Engineer: How does a small helical protein grip a surface where exposed proline, leucine and aromatic side chains lie among polar and charged groups? That is the problem at this site on bis(5'-nucleosyl)-tetraphosphatase [asymmetrical].

The target sequence is: MTEKAAGFVIFKRADGLVKYLLLQASDRDHHWTPPKGRLDEGETYLDAAIRETKEESGLERNDYMIIPDFRHVMKYLANGKPKEVVYMLAELKNLNTKVELSHEHQKFEWCPLLEACRLVKYPQAVFLLQEVEAFLAKAQN

The starting minibinder, 64 residues long, is: MRPMTEEEFKAFLAKLLRKRIEIMKITGNGSAEDLKEFKDLLKDHMKAFENGELDKFAVIDEDQ

The predicted pose of the binder on its target:
Amino acid sequence: MTEKAAGFVIFKRADGLVKYLLLQASDRDHHWTPPKGRLDEGETYLDAAIRETKEESGLERNDYMIIPDFRHVMKYLANGKPKEVVYMLAELKNLNTKVELSHEHQKFEWCPLLEACRLVKYPQAVFLLQEVEAFLAKAQN
Amino acid sequence: MRPMTEEEFKAFLAKLLRKRIEIMKITGNGSAEDLKEFKDLLKDHMKAFENGELDKFAVIDEDQ
């Protein structure tokens, strides 16, 4: 049975750049991902993304604007079992809003595309970030 | 899901590079140095694949 998770690629526009929020996990592998987590019983993907964003980054629903029309499904194996993460897209409303990590994450960064791609390290996450960048470039004017 | 073959992984990396070039054309942004740095990242991915370090992520969904 495929384990389902959801998250947001959250971005802001600062210093003439699009910057993406990445969180570094506290576990031994210290992977960088956008905020994400498993669906609880009865949740939609959107419900889970909102809840996990608050739990992992402290960002409240009113801190960001959900961008419709973007959805990316990332698939991989976790402990030999299929897992999928549905990523949606959101823009931070106020550049001064502070990220507040839970114990599950030890660092955060707001990264332009190339730096974000180095931090995520995995080609599927690089693909996700490039799909977002292309989407935003086409939507901008 | 099954592991990608080397040929499939190389094709995936080529897709990443094509997408990067497409983004540079759409935005008009990005230097030759930026493109070189991205290519170096892809070389690191290929090395990690060869070392078995990407097994859980270098997979293909046979259900299409």

Analyst: Every structure and outcome here comes from computation, not measurement. Binder helix 1 lies along target Pro123, Phe127 and Gln130, while helix 2 covers target Leu114 and Cys117. Helix 3 and both terminal loops meet the target strand from Lys75 to Leu77.

Engineer: Call the best design so far the incumbent, with each new design built on it. What does p.Lys56Asp do in helix 3?

Analyst: It scores above the start and becomes the incumbent. Either residue touches target Leu77 and shares a backbone-to-backbone hydrogen bond with it, so the contacts leave the gain unexplained. A shorter or negatively charged side chain may suit this strand edge.

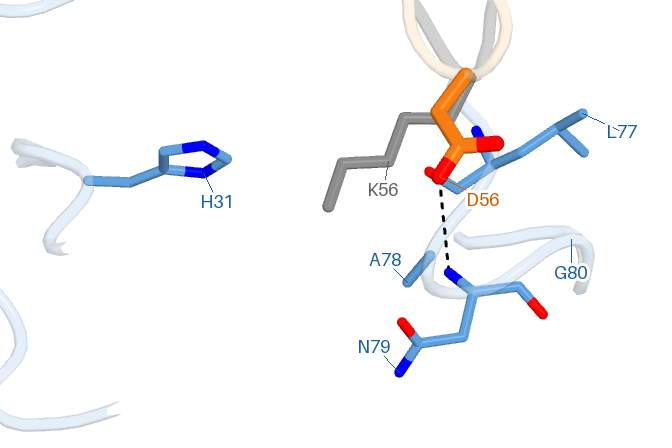
Edit p.Lys56Asp, with the old side chain gray, the new one orange and target residues, including Leu77 and Asn79, blue. Only one of the repeated predictions is pictured each time, with dashes for its possible hydrogen bonds; the description keeps to bonds found in a majority of the models.

Engineer: What about p.Phe12Trp with p.Ile23Tyr, both in helix 1?

Analyst: That design scores about level with the incumbent, which stays. Binder Trp12 keeps the phenylalanine's partners, target Pro123, Gln124 and Phe127. Binder Tyr23 gives up target Gln130, reaches Ala137 and hydrogen-bonds to Glu133. The larger side chains appear to fit without a net benefit.

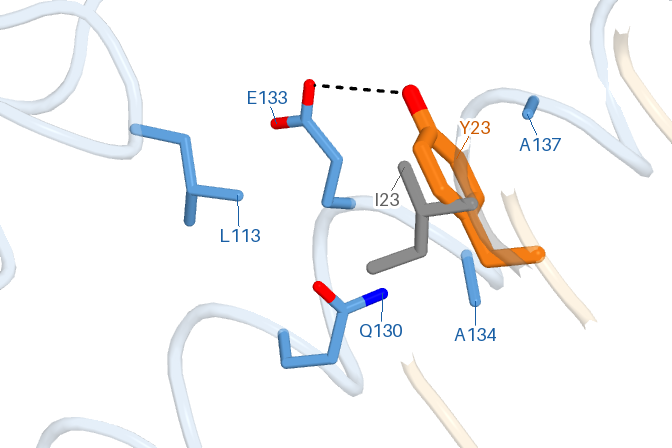
Edit p.Ile23Tyr near target Gln130, Glu133 and Ala137.

Engineer: And p.Val59Ala, in the C-terminal loop?

Analyst: It scores below the incumbent. Alanine still touches target Leu77, but with less hydrocarbon to offer, and binder Asp61 stops resting against target Lys75. Valine's branches probably help seat this loop on the strand.

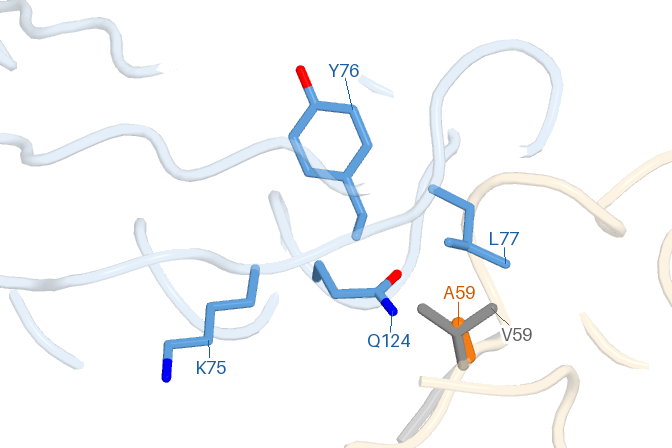
Edit p.Val59Ala beside target Lys75, Tyr76 and Leu77.

Engineer: How does p.Phe12Tyr fare on its own?

Analyst: The design scores above the incumbent, so Tyr12 is carried forward. The ring stays against target Pro123 and Gln124 but loses Phe127. A hydroxyl may suit a partly exposed position, though no new hydrogen bond appears to account for the gain.

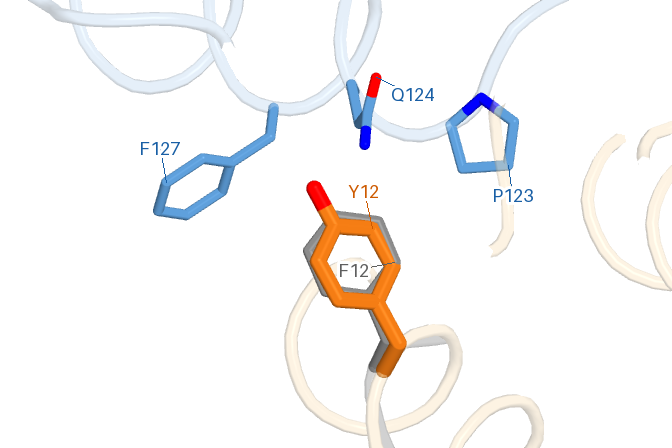
Edit p.Phe12Tyr with target Pro123, Gln124 and Phe127.

Engineer: Suppose helix 3 takes p.Leu54Val and p.Phe57Val together.

Analyst: The pair scores below the incumbent. Binder Leu54 lies against target Tyr122 and Pro123, whereas Val54 finds no lasting partner. Binder Val57 touches target Pro123 but loses Tyr76, Tyr122 and the backbone hydrogen bond to Gln124. Valine may be too short here and favors helices less, but neither edit can be blamed alone.

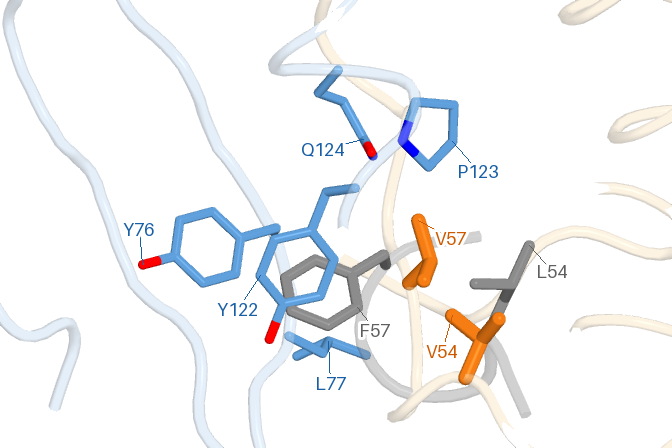
Edits p.Leu54Val and p.Phe57Val near target Tyr76, Tyr122 and Pro123.

Engineer: What follows from the charge reversal p.Glu37Arg in helix 2?

Analyst: It scores about even with the incumbent and is not kept. The salt bridge to target Arg118 goes, and the new arginine only grazes target Leu114. Binder Arg20 gains a bridge to target Glu133 while binder Glu22 loses its bridge to Lys138, so the changes may partly cancel.

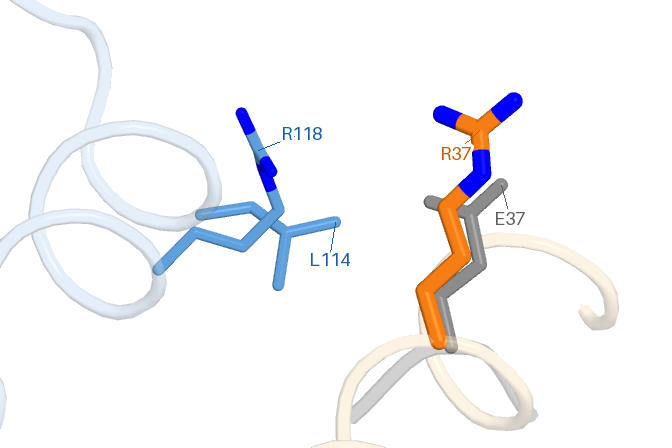
Edit p.Glu37Arg beside target Leu114 and Arg118.

Engineer: And next door, p.Phe38Met?

Analyst: This design scores on a par with the incumbent, so Phe38 stays. The ring touches target Leu114, Val126 and Gln130, while methionine touches Leu114 and Cys117. A flexible nonpolar chain seems able to use a neighboring part of the same patch.

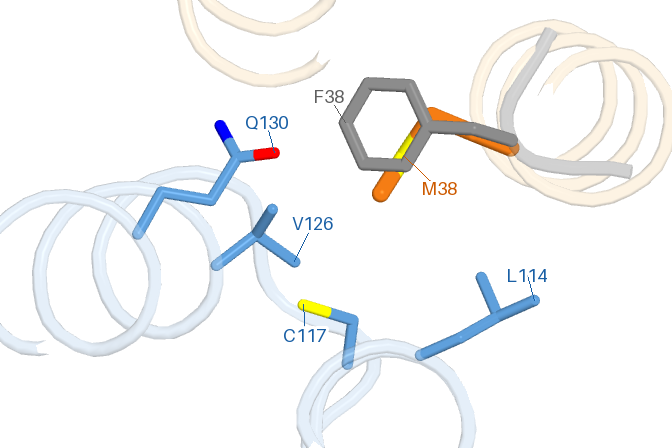
Edit p.Phe38Met among target Leu114, Cys117, Val126 and Gln130.

Engineer: How about p.Phe9Glu, early in helix 1?

Analyst: It scores below the incumbent. Phenylalanine rests on target Pro123, which glutamate hardly reaches. Aromatic faces pair well with proline rings, and a carboxylate is probably a poor substitute. Farther along the helix, binder Glu22 and Ile26 also lose their hold on target Lys138.

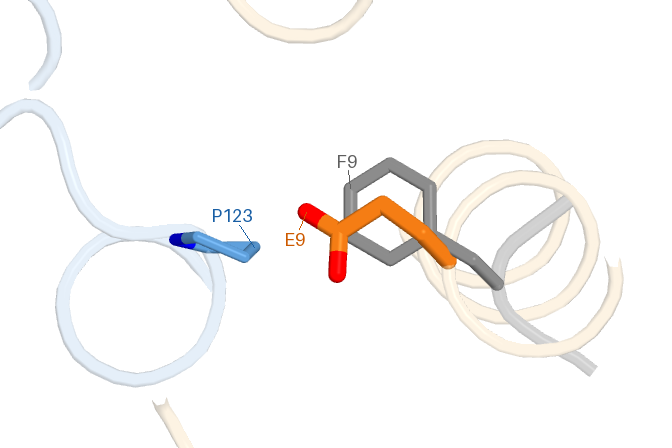
Edit p.Phe9Glu next to target Pro123.

Engineer: What happens with p.Leu54His in helix 3 and p.Asp61Leu in the following loop?

Analyst: Together they score below the incumbent. Binder His54 keeps neither of leucine's partners, target Tyr122 and Pro123. Binder Leu61 still touches target Lys75 but cannot form aspartate's salt bridge. Either the lost nonpolar contact or the lost charge pair could be responsible.

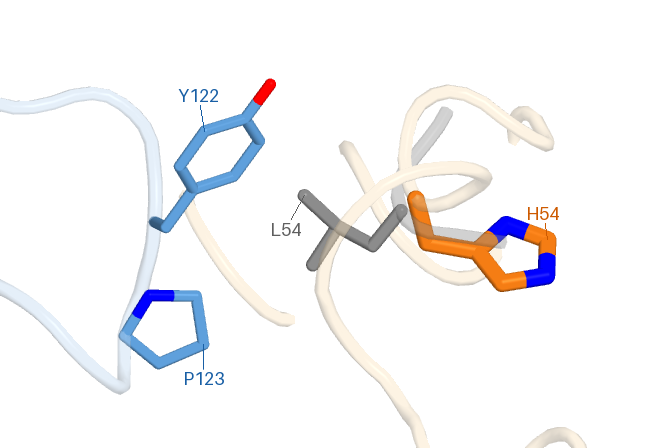
Edit p.Leu54His near target Tyr122 and Pro123.

Engineer: Back in helix 3, what does p.Asp56Leu give?

Analyst: A design that scores below the incumbent. The backbone hydrogen bond with target Leu77 disappears, and leucine merely brushes target Tyr76 through Asn79. Binder Phe57 also loses target Tyr76. The side chain evidently influences whether the backbone can settle against the strand.

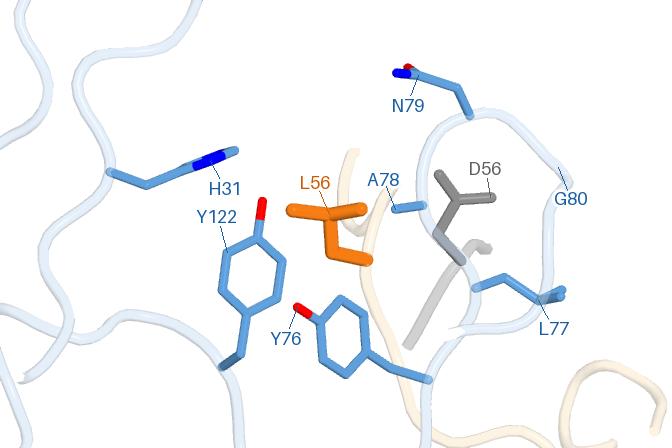
Edit p.Asp56Leu along target Tyr76, Leu77, Ala78 and Asn79.

Engineer: Take p.Phe9Trp with p.Glu22Leu, toward opposite ends of helix 1.

Analyst: That combination scores below the incumbent. Binder Trp9 still covers target Pro123, but Leu22 gives up the salt bridge to target Lys138 and finds nothing in return. Binder Leu54 also leaves target Pro123. Other designs lose that bridge without falling behind, so its loss is not a sufficient explanation.

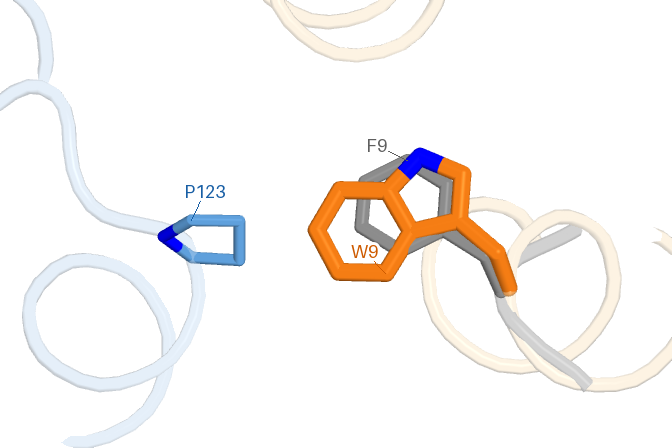
Edit p.Phe9Trp beside target Pro123.

Engineer: What about p.Lys19Arg in helix 1 plus p.Phe57Ile in helix 3?

Analyst: The design scores much the same as the incumbent, and neither edit is kept. Binder Arg19 preserves the salt bridge to target Glu131 and, like lysine, sits near the positive charge of target Lys138. Binder Ile57 retains target Tyr76, Tyr122 and the backbone hydrogen bond to Gln124, suggesting that these contacts need no ring.

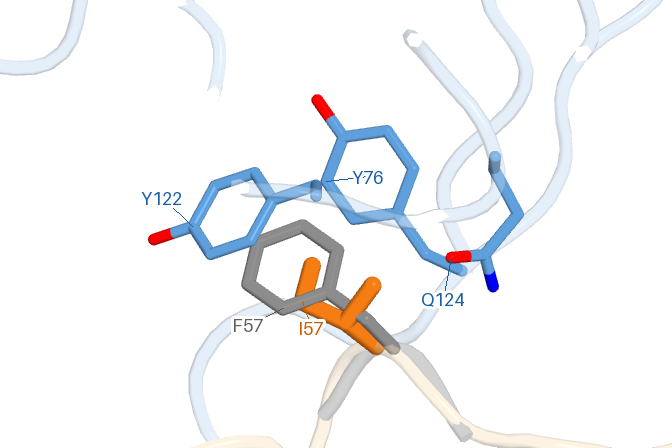
Edit p.Phe57Ile with target Tyr76, Tyr122 and Gln124.

Engineer: And p.Phe38Leu with p.Leu41Arg, in helix 2?

Analyst: They score roughly level with the incumbent, which stands. Binder Leu38 loses target Leu114 and Val126 and only skims Gln130. Binder Arg41 trades leucine's nonpolar contact with target Cys117 for hydrogen bonds to the backbone of Cys117, Val120 and Lys121. The polar gain may offset the lost packing.

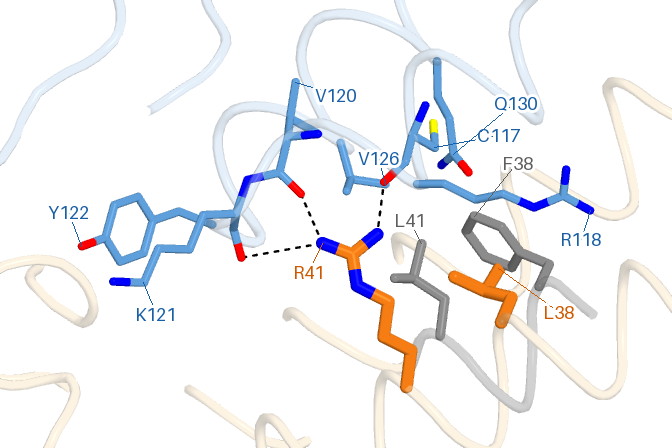
Edits p.Phe38Leu and p.Leu41Arg near target Cys117, Val120, Lys121 and Gln130.

Engineer: How does p.Phe57Leu do alone?

Analyst: It scores about equal to the incumbent and is set aside. Leucine holds the same target partners, Tyr76, Tyr122 and Gln124, although binder Leu54 slips off Tyr122. This single edit is cleaner evidence that aromaticity is dispensable here.

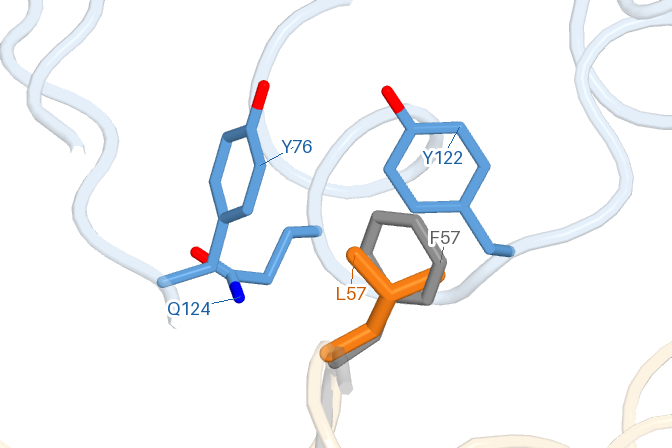
Edit p.Phe57Leu among target Tyr76, Tyr122 and Gln124.

Engineer: What of p.Met1Leu at the N-terminus, with the reversion p.Tyr12Phe?

Analyst: This design scores above the incumbent and replaces it. Binder Leu1 keeps target Lys75, Tyr76 and Leu77 and adds Pro82, while binder Phe12 regains target Phe127. Tyrosine's earlier advantage hints that leucine supplies the gain, but no design isolates it.

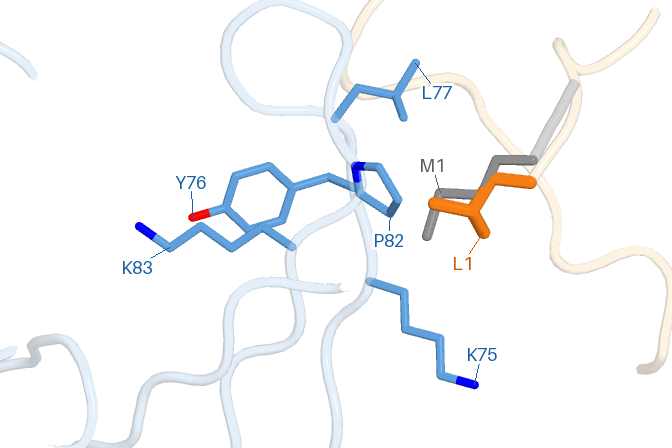
Edit p.Met1Leu beside target Lys75, Tyr76, Leu77 and Pro82.

Engineer: And p.Ile26Leu in helix 1 with p.Phe57Gln in helix 3?

Analyst: The pair scores above the incumbent, and both edits are carried forward. Binder Leu26 adds target Ala134 to Ala137 and Lys138. Binder Gln57 keeps both target tyrosines and the backbone hydrogen bond to Gln124. Leucine may fit the alanine-rich surface better, and glutamine may tolerate partial exposure, but their contributions cannot be separated.

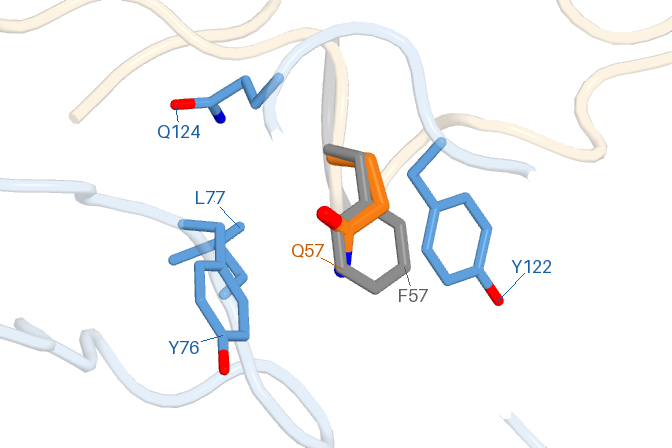
Edit p.Phe57Gln near target Tyr76, Tyr122 and Gln124.

Engineer: In the middle of helix 1, what does p.Leu16Met do?

Analyst: It scores below the incumbent. Methionine keeps target Pro123, Val126, Phe127 and the backbone hydrogen bond to Gln130, so its own contacts do not explain the drop. Binder Leu26 loses target Ala134, which may mean that branched Leu16 seats the helix better.

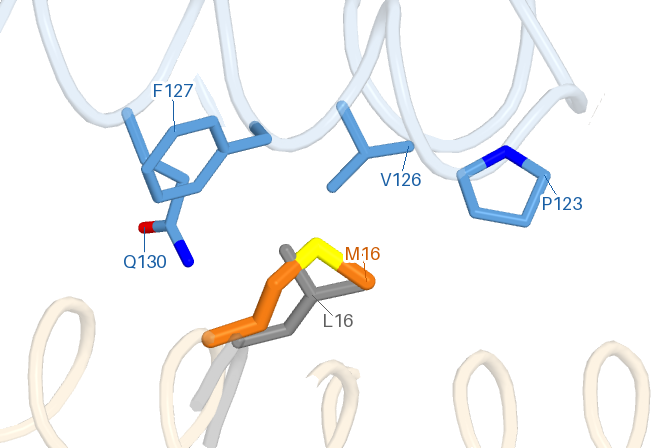
Edit p.Leu16Met among target Pro123, Val126, Phe127 and Gln130.

Engineer: And p.Asp56Trp, in helix 3?

Analyst: That design scores below the incumbent. Tryptophan reaches target His31, Tyr76, Ala78 and Tyr122, but the backbone bond with Leu77 shifts to binder Gln57. Binder Leu1 loses target Tyr76 and Leu77, and binder Asp55 approaches the like-charged target Asp29. The bulky ring appears to gain contacts at its neighbors' expense.

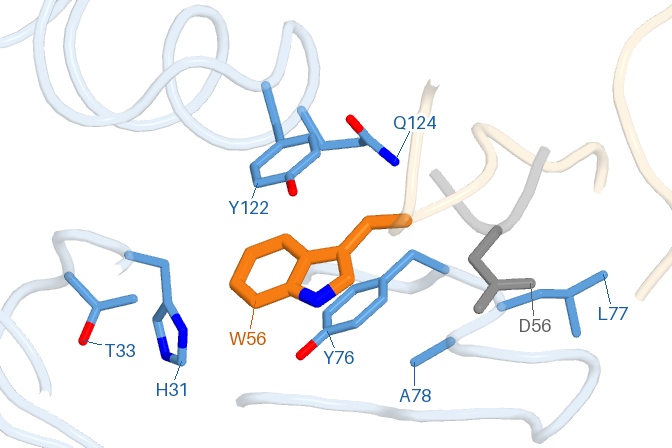
Edit p.Asp56Trp with target His31, Tyr76, Ala78 and Tyr122.

Engineer: Which design is best overall?

Analyst: The one carrying p.Met1Leu, p.Ile26Leu, p.Lys56Asp and p.Phe57Gln. It scores far above the start, and its interface is predicted with confidence.

Its sequence is: LRPMTEEEFKAFLAKLLRKRIEIMKLTGNGSAEDLKEFKDLLKDHMKAFENGELDDQAVIDEDQ

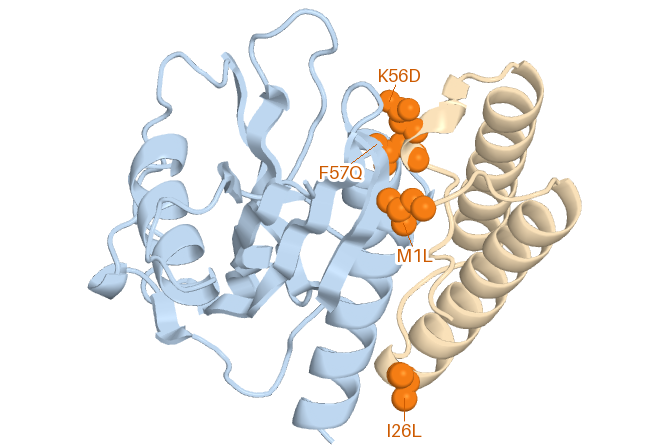
The whole final complex, with the target pale blue, the binder pale orange and side chains that differ from the start as orange spheres.

Engineer: So what does this target want from a binder?

Analyst: The predictions favor nonpolar cover around target Pro123, from binder Phe9, Leu16, Leu54 and phenylalanine or tyrosine at position 12. Along the target strand they favor binder Asp56, backbone-bonded to target Leu77, with Val59 nearby. Binder Leu1, Leu26 and Gln57 belong to the best design, though each is supported only as part of a pair.

There is latitude at binder position 37, at 38 for methionine, and at 57 for side chains that still reach both target tyrosines. The predictions argue against glutamate at binder position 9, methionine at 16, alanine at 59, leucine or tryptophan at 56 and, less certainly, valine or histidine at 54.